# Exploring mutations in a minibinder against a dioxygenase beta subunit

The starting design was a helical minibinder of 70 residues, modelled against the beta subunit of a bacterial aromatic-ring-hydroxylating dioxygenase.

Target sequence: MNLVHAKNDIYLDLQKHLFQEARILSAERYDDWLNTILSDDIYYCMDMPQRRFREDKSGQRAPTKTPIFKDDMESLKVRVGRYSTGFVWAENPMNASRHIISNVEVFETDEKDQFKVYSIVELHRSRLDSDRKRFTVGREDTWIKSAEGYKLLTRSMTLDDSVVLDSNMNFFL

Starting binder sequence: SMGKEPLDEEEMYEAVKAIILEMLQEGATLKEIDQAAIDFMKDYGYGEEYSYILERAWNDAFHLYKDLQK

Here is the predicted structure of the unmutated complex.
């Protein structure tokens, strides 16, 4: 647990990559995300929310042990393909999405070319002015330096909002 | 049989996962699989707000399918 802040130049470079990614994802440019942001060795995961409110005994939805995301590059390509072509519930494609990135921290790791990056994402989605959803997500990333800049190697996401339990999850964070 | 035995969320997950896995093994297209899974869920009263069940079932079925390819 010995966290060393990355040098300022590296911090700024990675923040730039996070903002570029956010713009790409908000624009639903998923092929660009797969091809330019992600490492071929990507692991992208999010567990089902497990938060317990102190007085909330109404647990209407039993927590599952299977994560919401547990994807490598191959399964992400399938998911992107599904979102693009067979999306019956996405017959609502008038979504407006905005990814807001904050609380960026960048740390060195034991691997010279790899950096640990923490961030918070707030995703706002709306459909036709009347259906608005917000998701607040903690992200713990590993980014790897390549010849073409940095690529996302792992992303572990923690969902902090119970709204997800009855919401469409056909988007990326 | 929508009026017969309701499926709880875990039962729905297992049923949808089995549908997806079977259709993957049969070589169905992604669109055909999603349509079948969604139609099944709708028949039991599970609408869009339950899409997390579909996505979980898809992810697990796909990984099982990949394991069976070996």
């Amino acid at each position: 647990m010995n966290l060393v802040h990355a040098k300022n130049d590296i911090y700024l470079d990675l923040q730039k990559h996070l903002f570029q990614e956010a713009r790409i994802l908000s624009a639903e440019r998923y092929d660009d995300w797969l091809n330019t942001i992600l490492s071929d060795d990507i692991y992208y995961c999010m567990d089902m929310p497990q938060r317990r409110f102190r007085e909330d005994k109404s647990g209407q939805r039993a927590p599952t042990k299977t994560p919401i995301f547990k994807d490598d590059m191959e399964s992400l390509k399938v998911r992107v393909g599904r979102y693009s072509t067979g999306f019956v519930w996405a017959e609502n494609p008038m979504n407006a999405s905005r990814h807001i990135i904050s609380n960026v921290e960048v740390f060195e790791t034991d691997e010279k070319d790899q950096f640990k990056v923490y961030s918070i994402v707030e995703l706002h989605r709306s459909r036709l002015d009347s259906d608005r959803k917000r998701f607040t997500v903690g992200r713990e990333d590993t980014w790897i330096k390549s010849a073409e800049g940095y690529k996302l190697l792992t992303r572990s996401m923690t969902l902090d909002d119970s709204v997800v339990l009855d919401s469409n999850m056909n988007f990326f964070l | 049989s929508m009026g017969k035995e309701p499926l709880d969320e875990e039962e729905m997950y297992e049923a949808v996962k089995a549908i997806i896995l079977e259709m993957l093994q049969e070589g169905a297209t992604l669109k055909e699989i999603d349509q079948a899974a969604i139609d099944f869920m709708k028949d039991y009263g599970y609408g869009e707000e339950y899409s997390y069940i579909l996505e979980r079932a898809w992810n697990d079925a796909f990984h099982l399918y990949k394991d069976l390819q070996k």

All structures and binding outcomes here are predictions from a modelled interface, and none was measured.

The binder faced the target with its second and third helices. Binder residues I38, M41, K42, E48, S51 and L54 gathered around target W89. Nearby, binder L30 and W58 lay against target R82, while binder D34 and E55 formed salt bridges with that arginine. Farther along helix 3, binder F62 rested on target E74, S75 and V78, and binder D60 and H63 made hydrogen bonds to target T66 and the backbone of target K70, respectively.

At each step, a script made one mutation in the current lead, meaning the best design up to that point, and the variant was compared with that lead.

## Step 1: D34I

D34I gave a far worse predicted binder. In helix 2, the aspartate had paired its negative charge with target R82. With isoleucine there, the binder could not be placed reliably on the target, so no new contacts could be read. Isoleucine can form neither a salt bridge nor a side-chain hydrogen bond, making the lost pairing a likely cause. The starting design remained the lead.

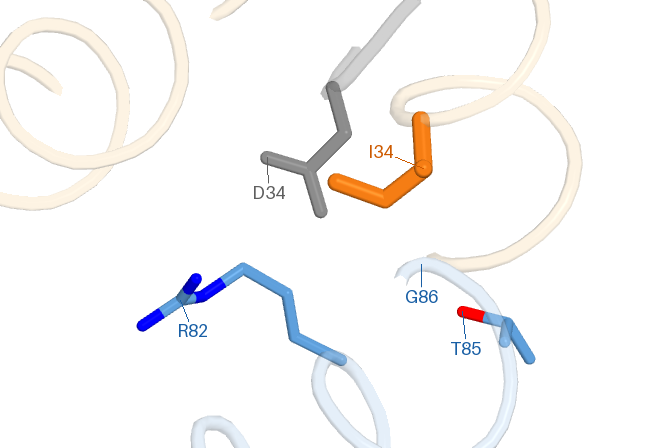
D34I with target R82, T85 and G86; in the close-ups, the old side chain is gray, the new one orange and the target's residues blue. Here and below, any dashes link polar atoms that lie close in one sampled model; the text counts only contacts that most of the models share.

## Step 2: E9P

With E9P engineered in, the binder was predicted to be an essentially unchanged partner. The glutamate in helix 1 had only grazed target R61, and proline found no lasting contact. The pose shifted: binder S51 gained a hydrogen bond to target N168, while binder E55 lost its salt bridge to target R79, among other exchanges. These may have balanced out, and the mutation was not kept.

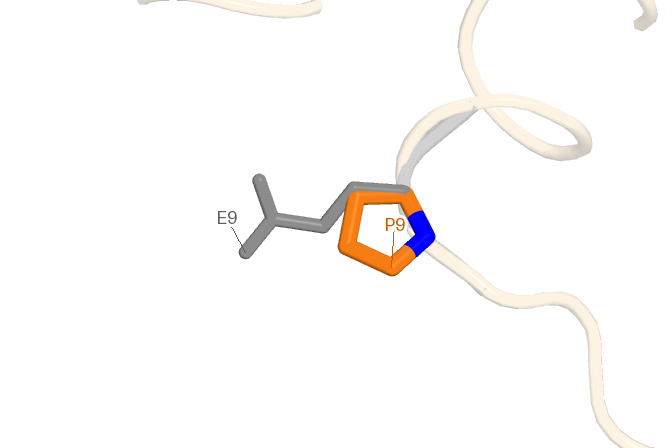
E9P, with the old binder laid onto the new pose and no target residue near enough to draw.

## Step 3: E55V

The computed effect of E55V on affinity was detrimental. From helix 3, the glutamate had bridged two target arginines, R79 and R82. Valine, short and uncharged, merely brushed target N168 and N170, and binder N59 also lost contact with target K70. The change apparently removed a well-matched charge and offered little in return, so E55 stayed.

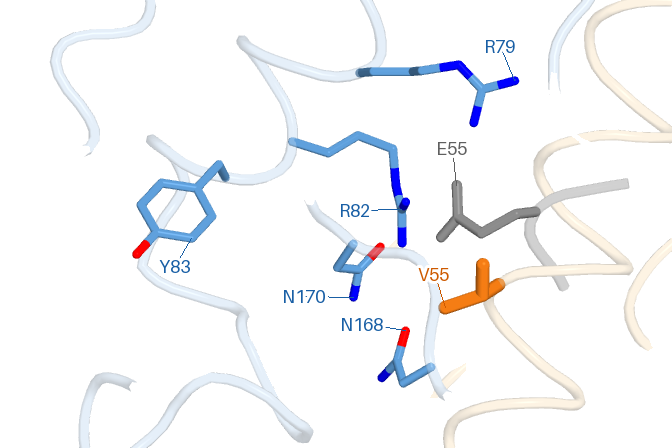
E55V with target R79, R82, Y83, N168 and N170.

## Step 4: E48V

Against the target, the E48V form was predicted to perform on a par with the current lead. This loop glutamate had lain against target W89 and formed a salt bridge with target R127. Valine preserved the tryptophan contact but gave up the bridge. Salt bridges vary in worth, because pairing charges also costs them some of their contact with water, and this one appeared dispensable. The lead was unchanged.

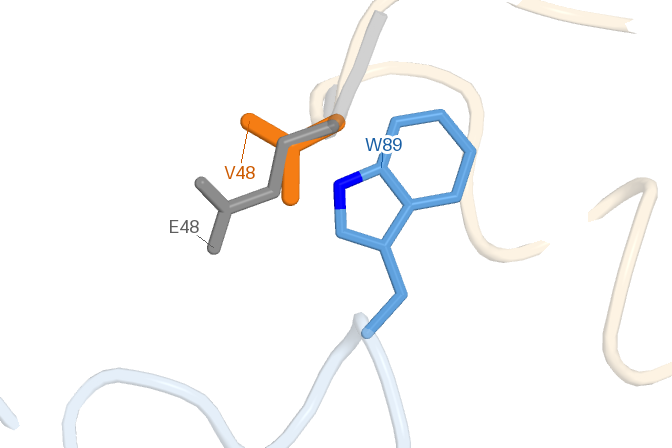
E48V with target W89, the old binder laid onto the new pose.

## Step 5: E49K

The E49K variant was expected to be about as able to bind the target as the lead. The loop glutamate had made only glancing contact with target L165 and D166, and lysine settled on no target residue. Elsewhere, binder H63 lost its hydrogen bond to the backbone of target K70. The charge reversal was probably tolerated because neither side chain engaged the target much. It was not carried forward.

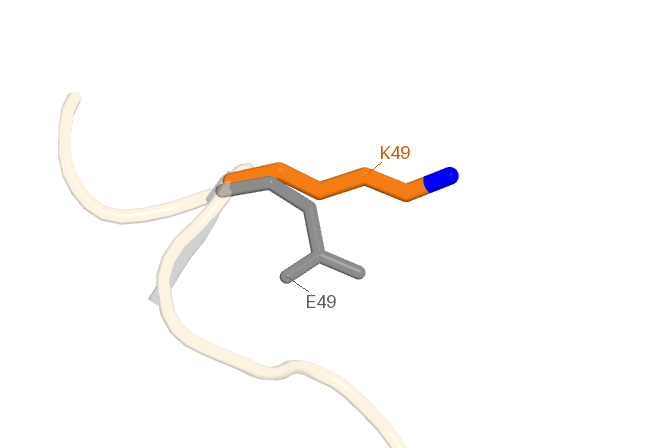
E49K, with the old binder laid onto the new pose and no target residue within drawing range.

## Step 6: W58D

W58D produced a much worse binder in the prediction. The helix 3 tryptophan had rested on target V78 and R82, and the aspartate variant yielded no trustworthy bound arrangement. A broad aromatic ring can cover both a valine and the flank of an arginine, which a small carboxylate cannot do. Being near R82 was evidently not enough to make an acid suitable, and W58 was retained.

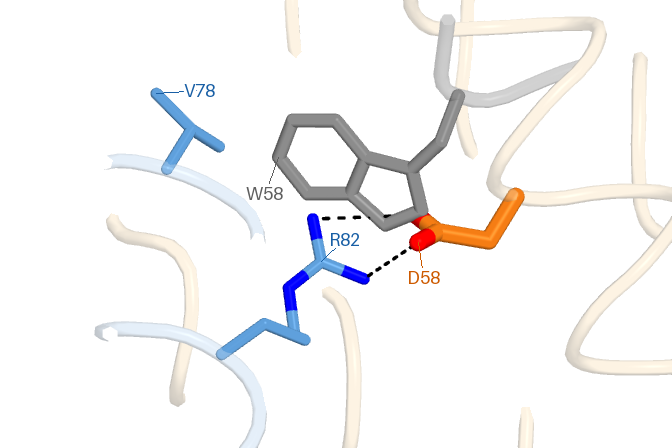
W58D with target V78 and R82.

## Step 7: E55I

Once E55I was introduced, the target was predicted to find the binder a looser partner. Isoleucine gave up the salt bridges to target R79 and R82 and instead nestled against target F87, N168 and M169. Other contacts rearranged, with binder L54 reaching target F87 and binder W58 leaving target V78. Both valine and isoleucine had now fallen short, suggesting that even added packing did not replace the charge at this position. The mutation was discarded.

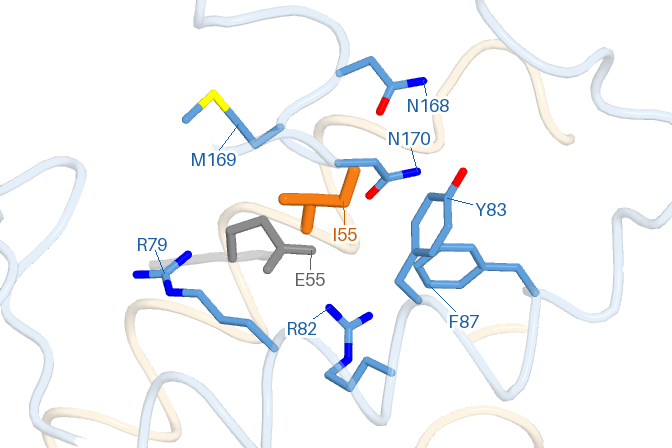
E55I with target residues including R79, R82, F87, N168 and M169.

## Step 8: K42E

No appreciable effect on affinity was expected from K42E. The helix 2 lysine had leaned on target W89, whereas glutamate made a hydrogen bond to it. Tryptophan offers both a nonpolar face and a ring NH that can donate a hydrogen bond, so one interaction may have stood in for the other. The lead kept K42.

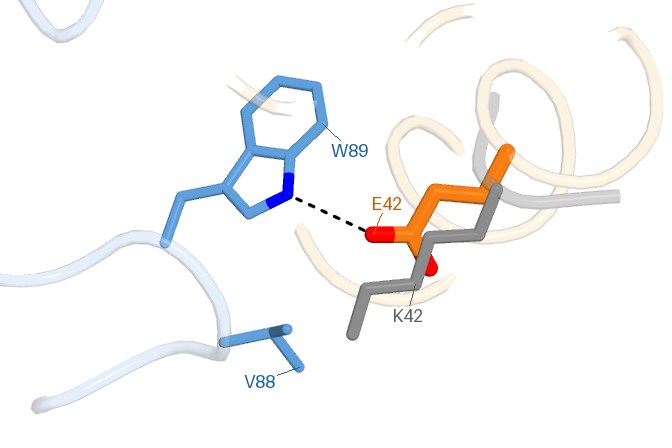
K42E with target V88 and W89.

## Step 9: D34K

The D34K form performed far worse than the current lead in predicted binding. Lysine replaced the salt bridge to target R82 with a like charge, and no dependable placement of the binder emerged. Repulsion may have contributed, but neutral isoleucine had also been very damaging. The simplest explanation covering both was loss of the acidic partner for R82. D34 stayed.

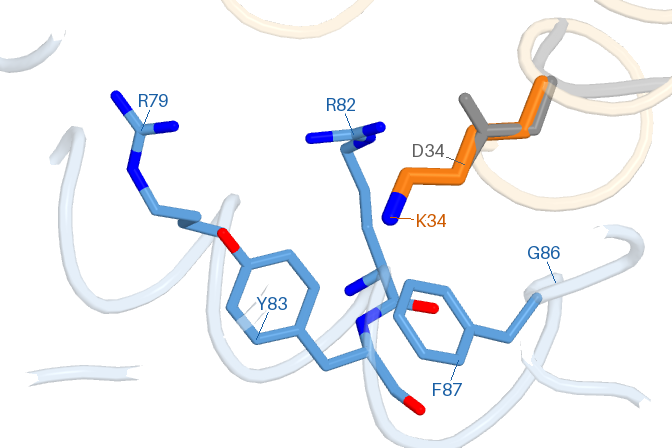
D34K laid onto the earlier design's pose, with target R79, R82, Y83, G86 and F87.

## Step 10: E9Q

E9Q was predicted to leave the binder roughly as able to bind as before. The faint contact with target R61 disappeared, and glutamine established no stable replacement. Together with the proline result, this suggested that binder position 9 contributed little to the interface. The mutation was set aside.

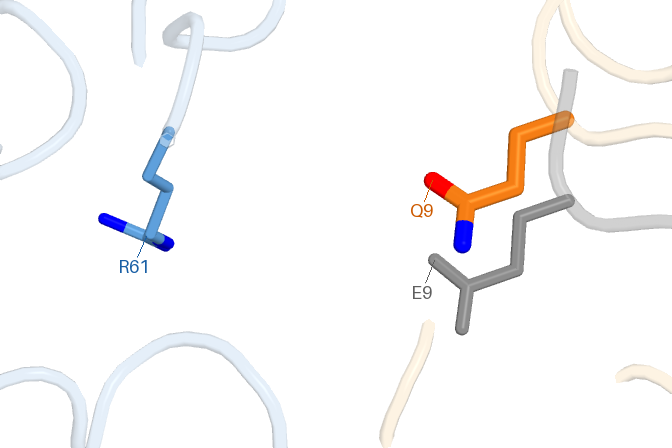
E9Q with target R61.

## Step 11: Q35M

Q35M brought no real change in modelled binding. The helix 2 glutamine had lacked a consistent partner, while methionine lay against target F87, a natural match for a flexible nonpolar side chain. However, binder E55, R56 and W58 lost their respective contacts with target R79, T66 and V78. The local gain may have been offset along helix 3, and the starting design remained the lead.

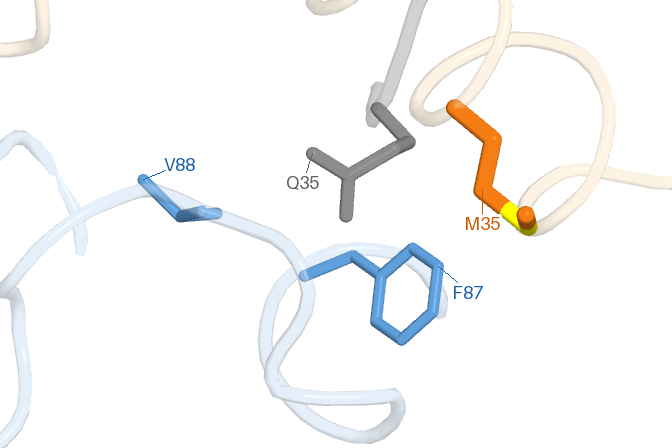
Q35M with target F87 and V88.

## Step 12: A18P

With A18P built in, the binder became a tighter predicted partner. Neither alanine nor proline at this helix 1 position held any persistent contact with the target. Elsewhere, binder S51 and the backbone of binder Y52 gained hydrogen bonds to target N168, and Y52 came against target D166. Meanwhile, binder E55, R56 and N59 lost contacts with target R79, T66 and K70, respectively.

Proline often bends or interrupts a helix and might have altered how the helices sat together, but the contacts did not clearly explain the gain. The A18P variant became the current lead.

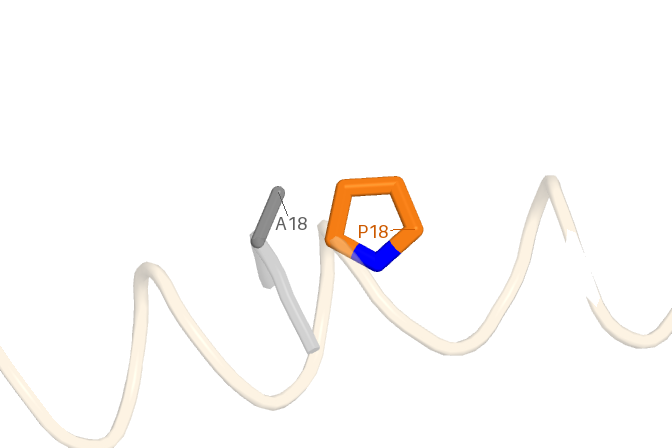
A18P, with no target residue close enough to draw.

## Step 13: K42I

The predicted effect of K42I on affinity was negligible. Isoleucine lay against target W89, as lysine had. This suggested that lysine contributed through its hydrocarbon stem and that its positive charge was unnecessary, in keeping with the earlier tolerance of glutamate. The lead still carried A18P alone.

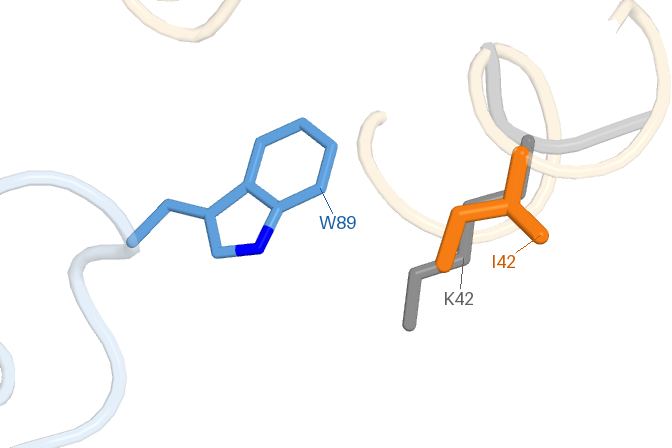
K42I with target W89.

## Step 14: N59S

Against the target, the N59S form was computed to perform better than the current lead. In that lead, the helix 3 asparagine had made hydrogen bonds to target R79 and the backbone of target P67 and I68. Serine instead sat against target F69 and bonded to the backbone of target K70.

The pose shifted too, bringing binder D34 against target R82 and binder I38 against target V88, while the hydrogen bonds from binder S51 and Y52 to target N168 were lost. A shorter polar side chain may have let the helix settle more comfortably beside the target's strand. N59S joined A18P in the lead.

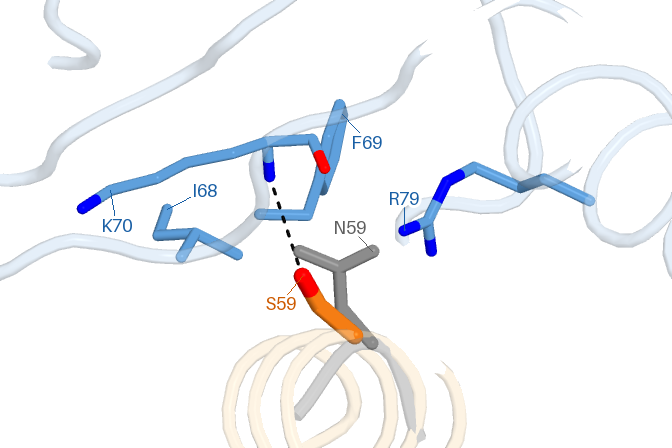
N59S with target I68, F69, K70 and R79, the old binder laid onto the new pose.

## Step 15: L30T

The L30T variant was expected to bind about as well as the lead. The helix 2 leucine had covered target V78, G81 and R82, whereas the smaller threonine reached only R82. Binder D34 also lost its close packing against that arginine, while binder R56 regained target T66. Leucine's full reach therefore seemed unnecessary, but threonine offered no advantage and was not adopted.

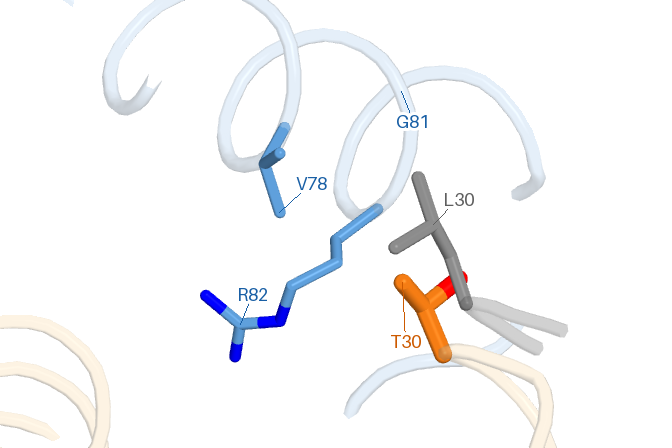
L30T with target V78, G81 and R82.

## Step 16: E49D

E49D made a better predicted binder. The loop glutamate had skimmed target V164, L165 and S167, while the shorter aspartate rested against target D166. Contact between two acids is not an obvious benefit, so the cause may have lain elsewhere.

Binder Y13 gained a hydrogen bond to target T66, and binder E55 gained contact with target F69 and a backbone hydrogen bond to target R79. Binder S59 lost its contacts with target F69 and the K70 backbone. Since lysine at position 49 had made little difference in the starting design, a subtle change of fit seemed more plausible than a simple charge effect. E49D was carried forward.

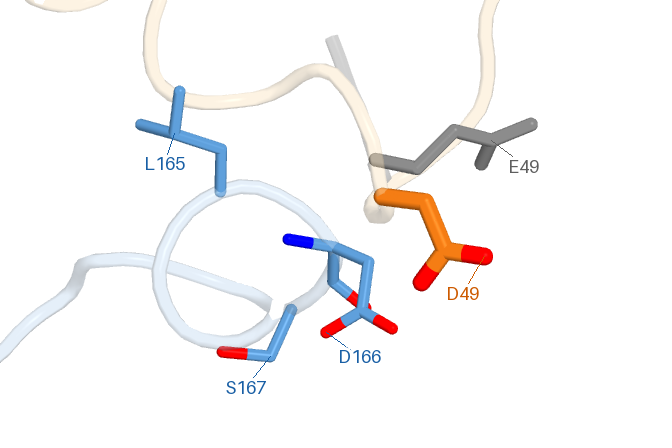
E49D with target L165, D166 and S167.

## Step 17: K42E

When K42E was engineered into the updated lead, the target was predicted to find it much the same partner. As before, lysine's packing against target W89 gave way to a hydrogen bond from glutamate. The exchange appeared even in both backgrounds, and K42 was retained.

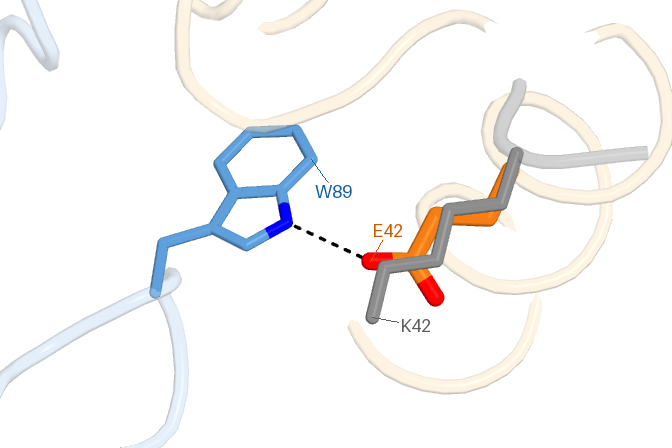
K42E with target W89.

## The final design: A18P, E49D and N59S

The best design overall combined A18P, E49D and N59S. It was predicted to bind far better than the starting design, and its interface was modelled with confidence.

Final binder sequence: SMGKEPLDEEEMYEAVKPIILEMLQEGATLKEIDQAAIDFMKDYGYGEDYSYILERAWSDAFHLYKDLQK

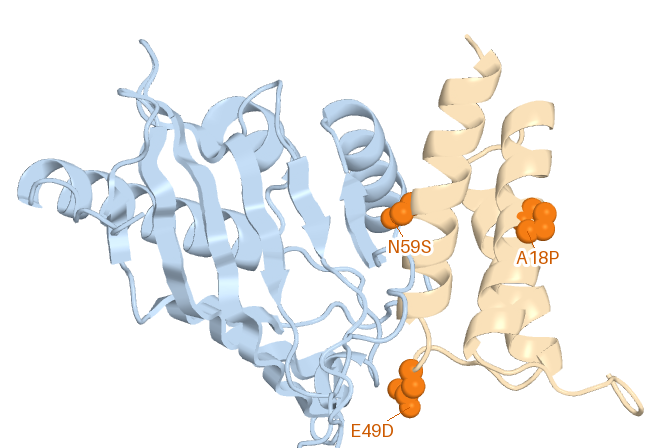
The whole final complex, with the target pale blue, the binder pale orange and the side chains changed by A18P, E49D and N59S as orange spheres.

## What this target wants from a binder

The predictions most clearly favor acidic side chains at binder positions 34 and 55, facing target R82, and a large aromatic at 58, covering target V78 and R82. Binder E55 also paired with target R79, although several variants lost that bridge without a predicted penalty.

Around target W89, the models retained nonpolar packing from binder I38, M41 and L54, though these positions were never varied. Binder positions 42 and 48 tolerated changes of charge while keeping contact with that tryptophan, and positions 9, 30 and 35 accepted the substitutions tried.

For finer fit, the predictions favor a small polar serine at 59 beside the target's I68 to K70 strand, a short aspartate at 49 and a proline at 18, whose indirect benefit may not transfer to other scaffolds. They argue against replacing the acids at 34 or 55 with branched hydrophobic residues, putting a positive charge at 34, or trading the aromatic surface at 58 for a small acid.